The target is coatomer subunit zeta from Arabidopsis.

Target sequence: MILAVLFANSVGNVLIERFNGVPAEERLHWRSFLVKLGADNLKGVKNEELLVACHKSVYIVYTMLGDVSIFLVGKDEYDELALAETIYIITAAVKDVCGKPPTERVFLDKYGRICLCLDEIVWNGLLENTDKDRIKRLIRLKPPSEV

Starting binder: MSEAELLEALVRHARSKGLHPNGSNARIMRSGDYVYLKFPFDGPYDYDDDDDDYVYIDNLVRVLRRDLQ

All structures and binding outcomes here are predicted from modeled complexes rather than measured.

## Trial 1: Position 60

Problem: Binder Leu60, in strand 3, makes a backbone hydrogen bond with target Leu50 and rests against target Leu50 and Val52. How does Leu60 to Pro compare with the template, the best design so far?

Solution: It is predicted to underperform by far, with no reliable bound arrangement. Proline lacks a backbone NH and suits strands poorly, so it probably disrupts pairing with the target.

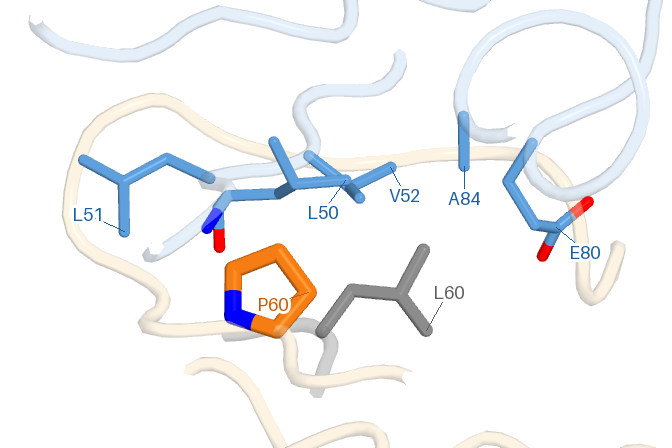
Leu60 to Pro is overlaid on the template's pose near target Leu50 and Val52, with the old side chain gray, the new orange and target residues blue. In every panel, a dashed line is a polar contact in that particular model; the text follows the consensus of the predictions, so the two can differ.

## Trial 2: Positions 19, 38 and 60

Problem: Binder Leu19 touches target Glu49, binder Lys38 forms a salt bridge with target Glu80, and binder Leu60 meets target Leu50 and Val52. What do Leu19 to Phe, Lys38 to His and Leu60 to Tyr do to binding?

Solution: They greatly weaken predicted binding, leaving the pose uncertain. Mostly neutral histidine would give up the salt bridge, and tyrosine may crowd position 60.

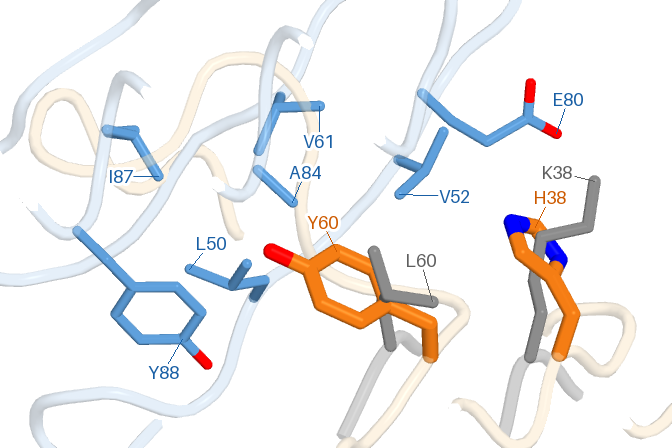
Leu60 to Tyr and Lys38 to His are overlaid on the template's pose near target Leu50, Val52 and Glu80.

## Trial 3: Positions 36, 53 and 62

Problem: Binder Tyr36 lies against target Leu81, binder Asp53 pairs with target Lys56, and binder Arg62 leans on target Tyr88. Are Tyr36 to Glu, Asp53 to Leu and Arg62 to Lys bad news?

Solution: Yes, predicted binding suffers badly, and no dependable pose emerges. Placing an acid beside a leucine and removing a salt bridge could both contribute.

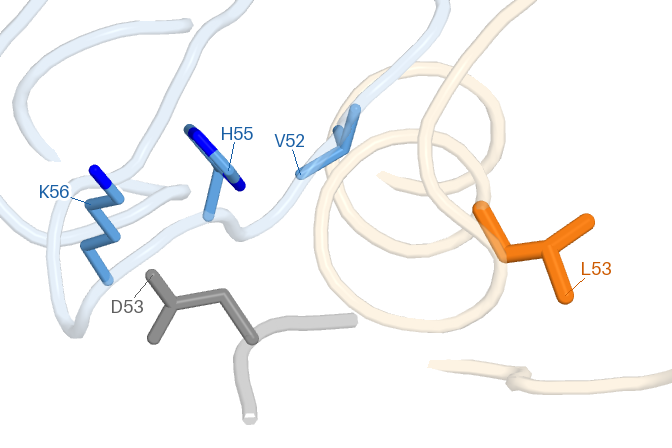
Asp53 to Leu is overlaid on the template's pose near target His55 and Lys56.

## Trial 4: Position 58

Problem: Binder Asp58, in strand 3, shares a backbone hydrogen bond with target Val52. How does Asp58 to Gln alter the interaction?

Solution: The predicted interaction is enhanced, and this becomes the template. The backbone bond persists, while binder Tyr47 loses its hydrogen bond to target Asn41. Contacts do not explain the gain, but shedding a negative charge near target Glu80 may help, as may glutamine's greater ease in strands.

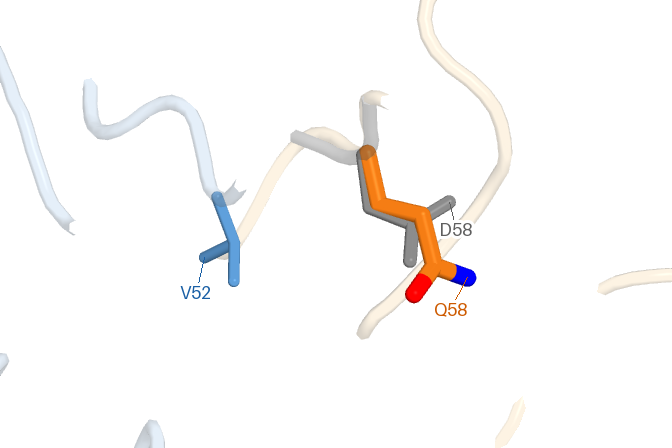
Asp58 to Gln is shown beside target Val52.

## Trial 5: Positions 19, 53 and 60

Problem: Binder Leu19 grazes target Glu49, binder Asp53 touches target His55 and Lys56, and binder Leu60 meets target Leu50, Val52 and Leu81. How do Leu19 to Ile, Asp53 to Ser and Leu60 to Tyr compare with the template?

Solution: They probably underperform it by far, and the binder cannot be placed reliably. Tyr60 recurs from trial 2, suggesting a poor fit among these hydrophobic residues, though it is never tested alone.

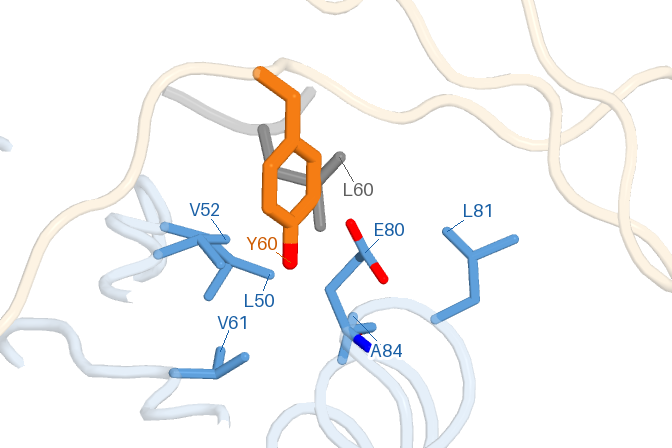
Leu60 to Tyr is overlaid on the template's pose near target Leu50, Val52 and Leu81.

## Trial 6: Positions 36, 38 and 62

Problem: Binder Tyr36, Lys38 and Arg62 engage target Leu81, Glu80 and Tyr88, respectively. What do Tyr36 to Arg, Lys38 to Tyr and Arg62 to Glu do to binding?

Solution: Predicted binding weakens sharply, with no trustworthy pose. Together the edits probably undo the grip on this target helix, replacing an aromatic contact, a salt bridge and arginine's flat contact surface.

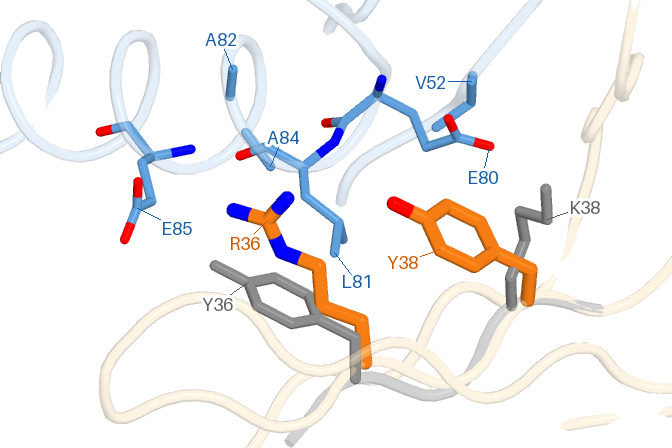
Tyr36 to Arg and Lys38 to Tyr are overlaid on the template's pose near target Glu80 and Leu81.

## Trial 7: Position 56

Problem: Binder Tyr56, in strand 3, makes a backbone hydrogen bond with target Cys54. Is Tyr56 to Met bad news?

Solution: Yes, predicted binding suffers. Methionine keeps the bond, so the contacts leave the loss unexplained. Tyrosine may support the strand better.

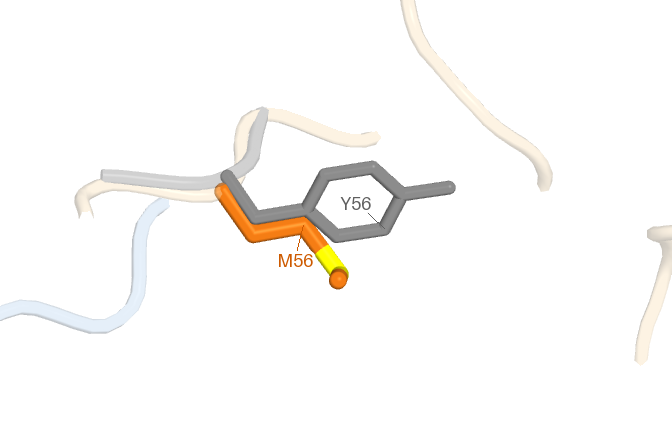
Tyr56 to Met is shown, with no target residue close enough to draw.

## Trial 8: Positions 38, 53 and 58

Problem: Binder Lys38 pairs with target Glu80, binder Asp53 touches target His55 and Lys56, and binder Gln58 bonds to target Val52's backbone. How do Lys38 to Asn, Asp53 to Asn and Gln58 to Glu alter the interaction?

Solution: The predicted interaction is greatly diminished. Binder Asn38 offers target Glu80 only a hydrogen bond, and binder Asn53 merely brushes target His55. Binder Glu58 keeps the backbone bond but brings like charge near that glutamate. Repulsion plausibly contributes, despite a new salt bridge from binder Arg27 to target Glu80.

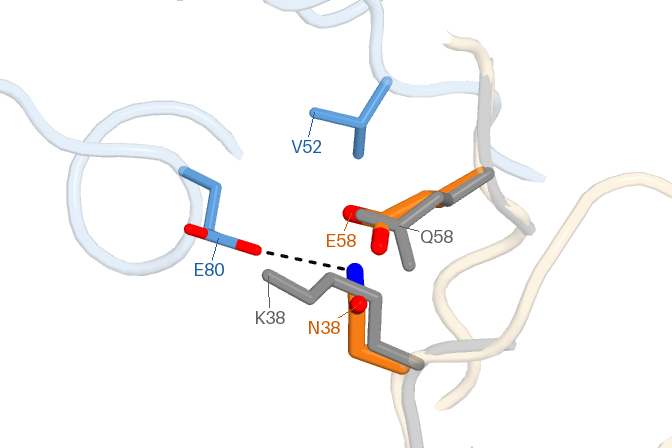
Gln58 to Glu and Lys38 to Asn are shown with target Val52 and Glu80.

## Trial 9: Positions 30, 41 and 57

Problem: Binder Arg30 grazes target Leu81, binder loop residue Phe41 rests on target Asn41 and Leu51, and binder Ile57 skims the surface around target Leu51. How do Arg30 to Trp, Phe41 to Gln and Ile57 to Lys compare with the template?

Solution: They probably underperform it. Binder Trp30 remains peripheral, binder Lys57 reaches target Asn41, and binder Gln41 holds no lasting contact. Losing the ring against target Leu51 is a plausible cost.

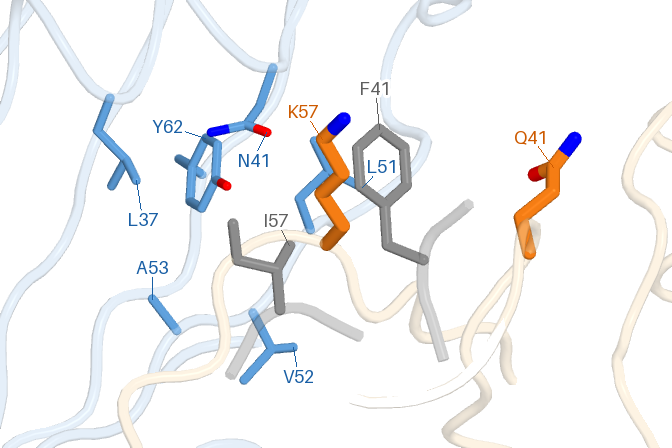
Ile57 to Lys and Phe41 to Gln are shown near target Asn41 and Leu51.

## Trial 10: Positions 19, 55 and 56

Problem: Binder Leu19 grazes target Glu49, binder Val55 touches target Phe33 and His55, and binder Tyr56 bonds to target Cys54's backbone. What do Leu19 to Arg, Val55 to Ile and Tyr56 to Trp do to binding?

Solution: They greatly weaken predicted binding. Binder Arg19 makes only glancing contacts, binder Ile55 and Trp56 keep the old partners, and binder Tyr36 and Tyr45 even gain some. The contacts do not account for the drop.

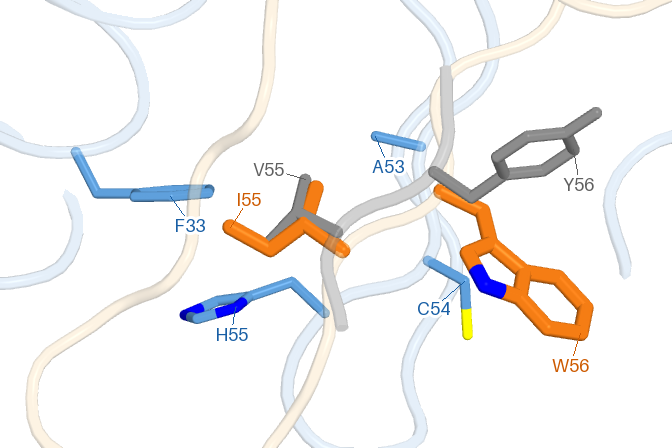
Val55 to Ile and Tyr56 to Trp are shown near target Phe33, Cys54 and His55.

## Trial 11: Positions 19, 38 and 58

Problem: Binder Leu19 grazes target Glu49, binder Lys38 pairs with target Glu80, and binder Gln58 bonds to target Val52's backbone. Are Leu19 to Gly, Lys38 to Val and Gln58 to Tyr bad news?

Solution: Yes, predicted binding suffers badly. Binder Tyr58 adds side-chain contact with target Val52, and binder Gly19 stays marginal. Binder Val38 loses hold of the target, a likely cost even though binder Arg27 now pairs with target Glu80.

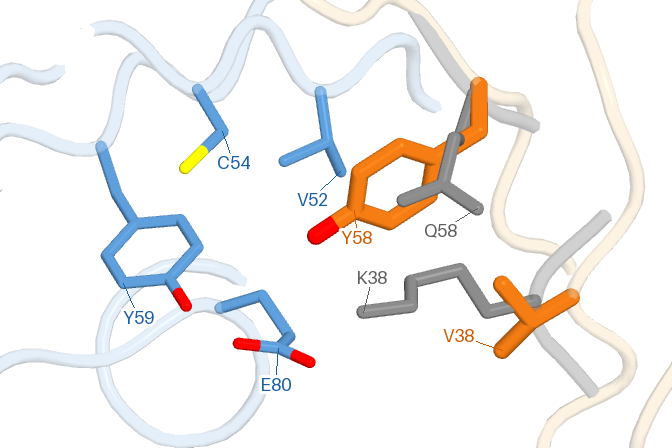
Gln58 to Tyr and Lys38 to Val are shown near target Val52 and Glu80.

## Trial 12: Positions 17, 57 and 58

Problem: Binder Lys17, in helix 1, has a backbone-mediated hydrogen bond with target Lys46. Binder Ile57 skims target Asn41 and its surroundings, and binder Gln58 bonds to target Val52's backbone. How do Lys17 to Leu, Ile57 to Gln and Gln58 to Tyr alter the interaction?

Solution: The predicted interaction is enhanced, and all three edits enter the template. Binder Leu17 touches target Glu48, and binder Gln57 hydrogen-bonds to target Asn41. Binder Tyr58 keeps the backbone bond and covers target Val52 and Glu80. The added surface may help, and Tyr58's presence here suggests that trial 11's loss came from its companions.

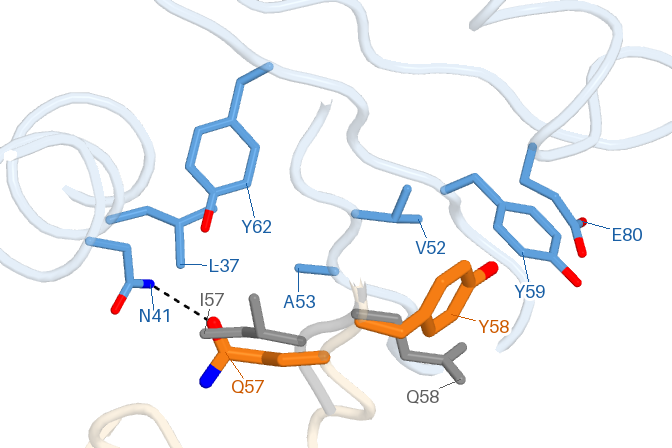
Gln58 to Tyr and Ile57 to Gln are shown near target Asn41, Val52 and Glu80.

## Trial 13: Positions 36, 60 and 62

Problem: Binder Tyr36 touches target Leu81 and Ala84, binder Leu60 meets target Leu50 and Val52, and binder Arg62 leans on target Tyr88. How do Tyr36 to Arg, Leu60 to Ile and Arg62 to Phe compare with the template?

Solution: They probably underperform it by far, with the pose unresolved. As in trials 3 and 6, a charge at position 36 may suit the nonpolar patch poorly, but position 62 changes each time too.

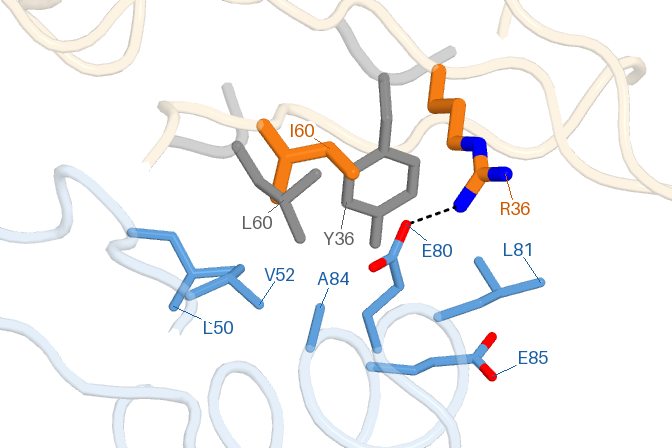
Leu60 to Ile and Tyr36 to Arg are shown near target Leu50, Val52, Leu81 and Ala84.

## Trial 14: Positions 42, 47 and 59

Problem: Binder Asp42 has no lasting target contact, binder Tyr47 rests on target Phe33, and binder Asn59 hydrogen-bonds to target Glu49. What do Asp42 to Pro, Tyr47 to Asp and Asn59 to Pro do to binding?

Solution: They weaken predicted binding severely, and no credible pose results. Proline may distort strand 3, while aspartate is a poor substitute for a ring against phenylalanine.

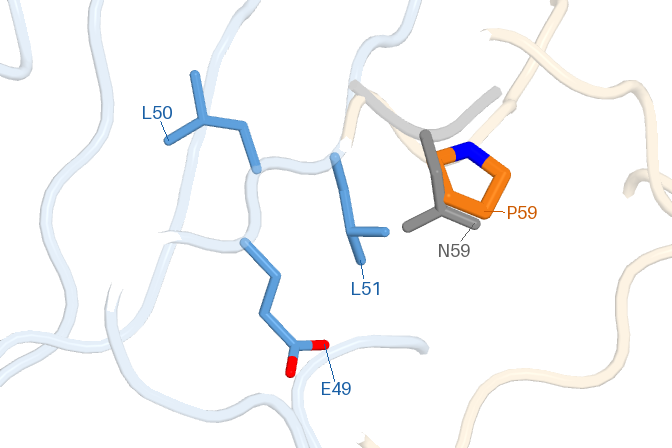
Asn59 to Pro is shown near target Glu49, Leu50 and Leu51.

## Trial 15: Positions 44, 59 and 60

Problem: Binder loop residue Pro44 touches target Asp40, binder Asn59 hydrogen-bonds to target Glu49, and binder Leu60 meets target Leu50 and Val52. Are Pro44 to Lys, Asn59 to Phe and Leu60 to Ile bad news?

Solution: No, predicted binding rises, and this becomes the template. Binder Phe59 settles against target Leu51, and binder Ile60 preserves leucine's contacts. Binder Lys44 still touches target Asp40 and adds a backbone-mediated bond to target Asn41, though it approaches like-charged target Lys36. Binder Gln57 loses its hydrogen bond. Extra hydrophobic contact may explain the gain, but no edit is isolated.

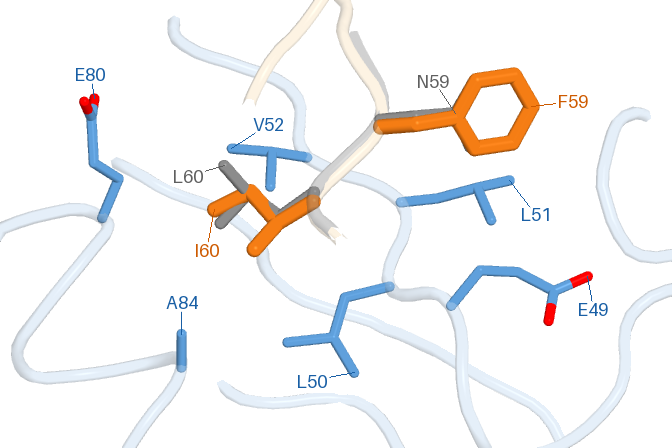
Leu60 to Ile and Asn59 to Phe are shown near target Leu50, Leu51 and Val52.

## Trial 16: Positions 54, 57 and 61

Problem: Binder Tyr54 brushes target Cys54 and His55, binder Gln57 touches target Ala53, and binder Val61 touches target Glu49. How do Tyr54 to Ile, Gln57 to Arg and Val61 to Leu alter the interaction?

Solution: The predicted interaction is greatly diminished, and the binder's placement is doubtful. Arginine may be too large or too charged for this spot, echoing Lys57 in trial 9.

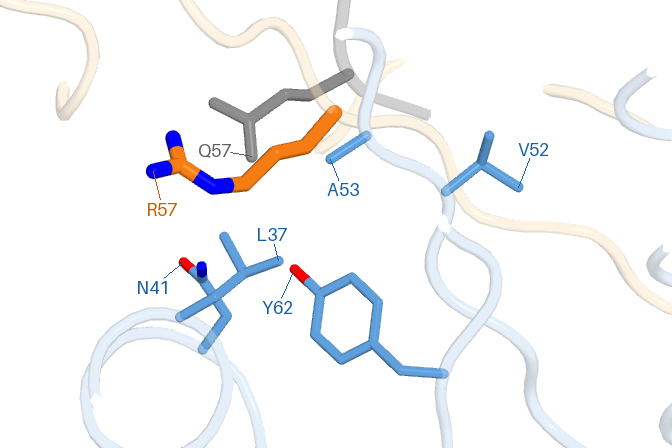
Gln57 to Arg is shown near target Leu37, Asn41 and Ala53.

## Trial 17: Positions 41, 51 and 54

Problem: Binder Phe41 rests on target Leu51, binder Asp51 hydrogen-bonds to target His55 and pairs with target Lys56, and binder Tyr54 brushes target Cys54 and His55. How do Phe41 to Tyr, Asp51 to Gln and Tyr54 to Ile compare with the template?

Solution: They probably underperform it by far. Binder Tyr41 adds a hydrogen bond to target Asn41 and binder Ile54 stays marginal, but binder Gln51 disengages, and binder Lys44 and Tyr45 lose contacts. The missing salt bridge and loosened loop likely outweigh the gains.

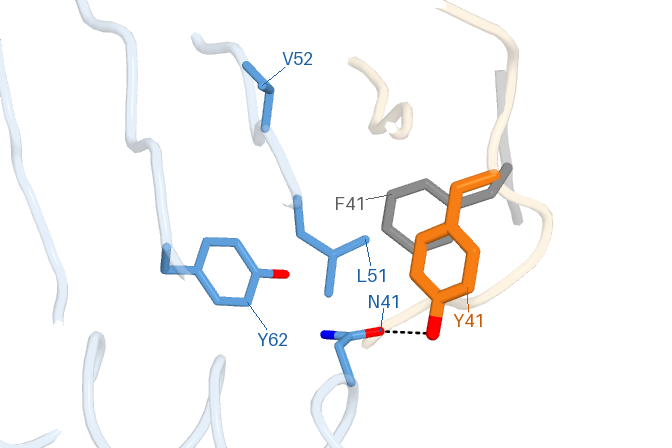
Phe41 to Tyr is shown near target Asn41 and Leu51.

## Trial 18: Positions 19, 58 and 62

Problem: Binder Leu19 touches target Glu49, binder Tyr58 covers target Val52 and hydrogen-bonds to target Glu80, and binder Arg62 leans on target Tyr88. What do Leu19 to Phe, Tyr58 to Leu and Arg62 to Lys do to binding?

Solution: They greatly weaken predicted binding, leaving no convincing pose. Leucine lacks tyrosine's ring and hydroxyl, a possible cause, though both other edits also appear in earlier losses.

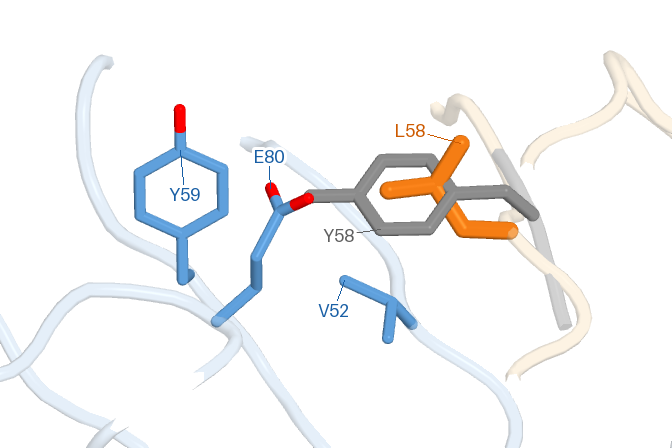
Tyr58 to Leu is shown near target Val52 and Glu80.

## What the predictions favor

The best design comes from trial 15 and carries binder Leu17, Lys44, Gln57, Tyr58, Phe59 and Ile60. It is predicted to bind far better than the start, with a confidently modeled interface.

Final binder: MSEAELLEALVRHARSLGLHPNGSNARIMRSGDYVYLKFPFDGKYDYDDDDDDYVYQYFIVRVLRRDLQ

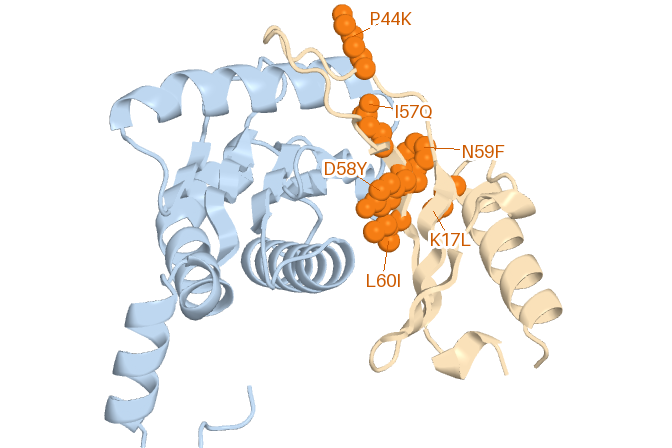
The final complex shows the target in pale blue, the binder in pale orange and side chains changed from the start as orange spheres.

The predictions favor a strand whose backbone at binder positions 56, 58 and 60 pairs with target Cys54, Val52 and Leu50. Along it, they favor tyrosine at 56 and 58, neutral glutamine at 57, phenylalanine at 59 and leucine or isoleucine at 60.

Against the target helix, they favor keeping binder Tyr36 on target Leu81, binder Lys38 paired with target Glu80, and binder Arg62 on target Tyr88. In the binder's loops, they favor Leu19 by target Glu49, Phe41 on target Leu51, Tyr45 and Tyr47 on target Phe33, and acidic Asp51 and Asp53 by target Lys56.

They disfavor proline in strand 3, acids at binder position 58, tyrosine at 60, and charges at 36 or 57. Most of these preferences come from combined edits and remain inferences; only Asp58 to Gln, Tyr56 to Met and Leu60 to Pro are tested alone.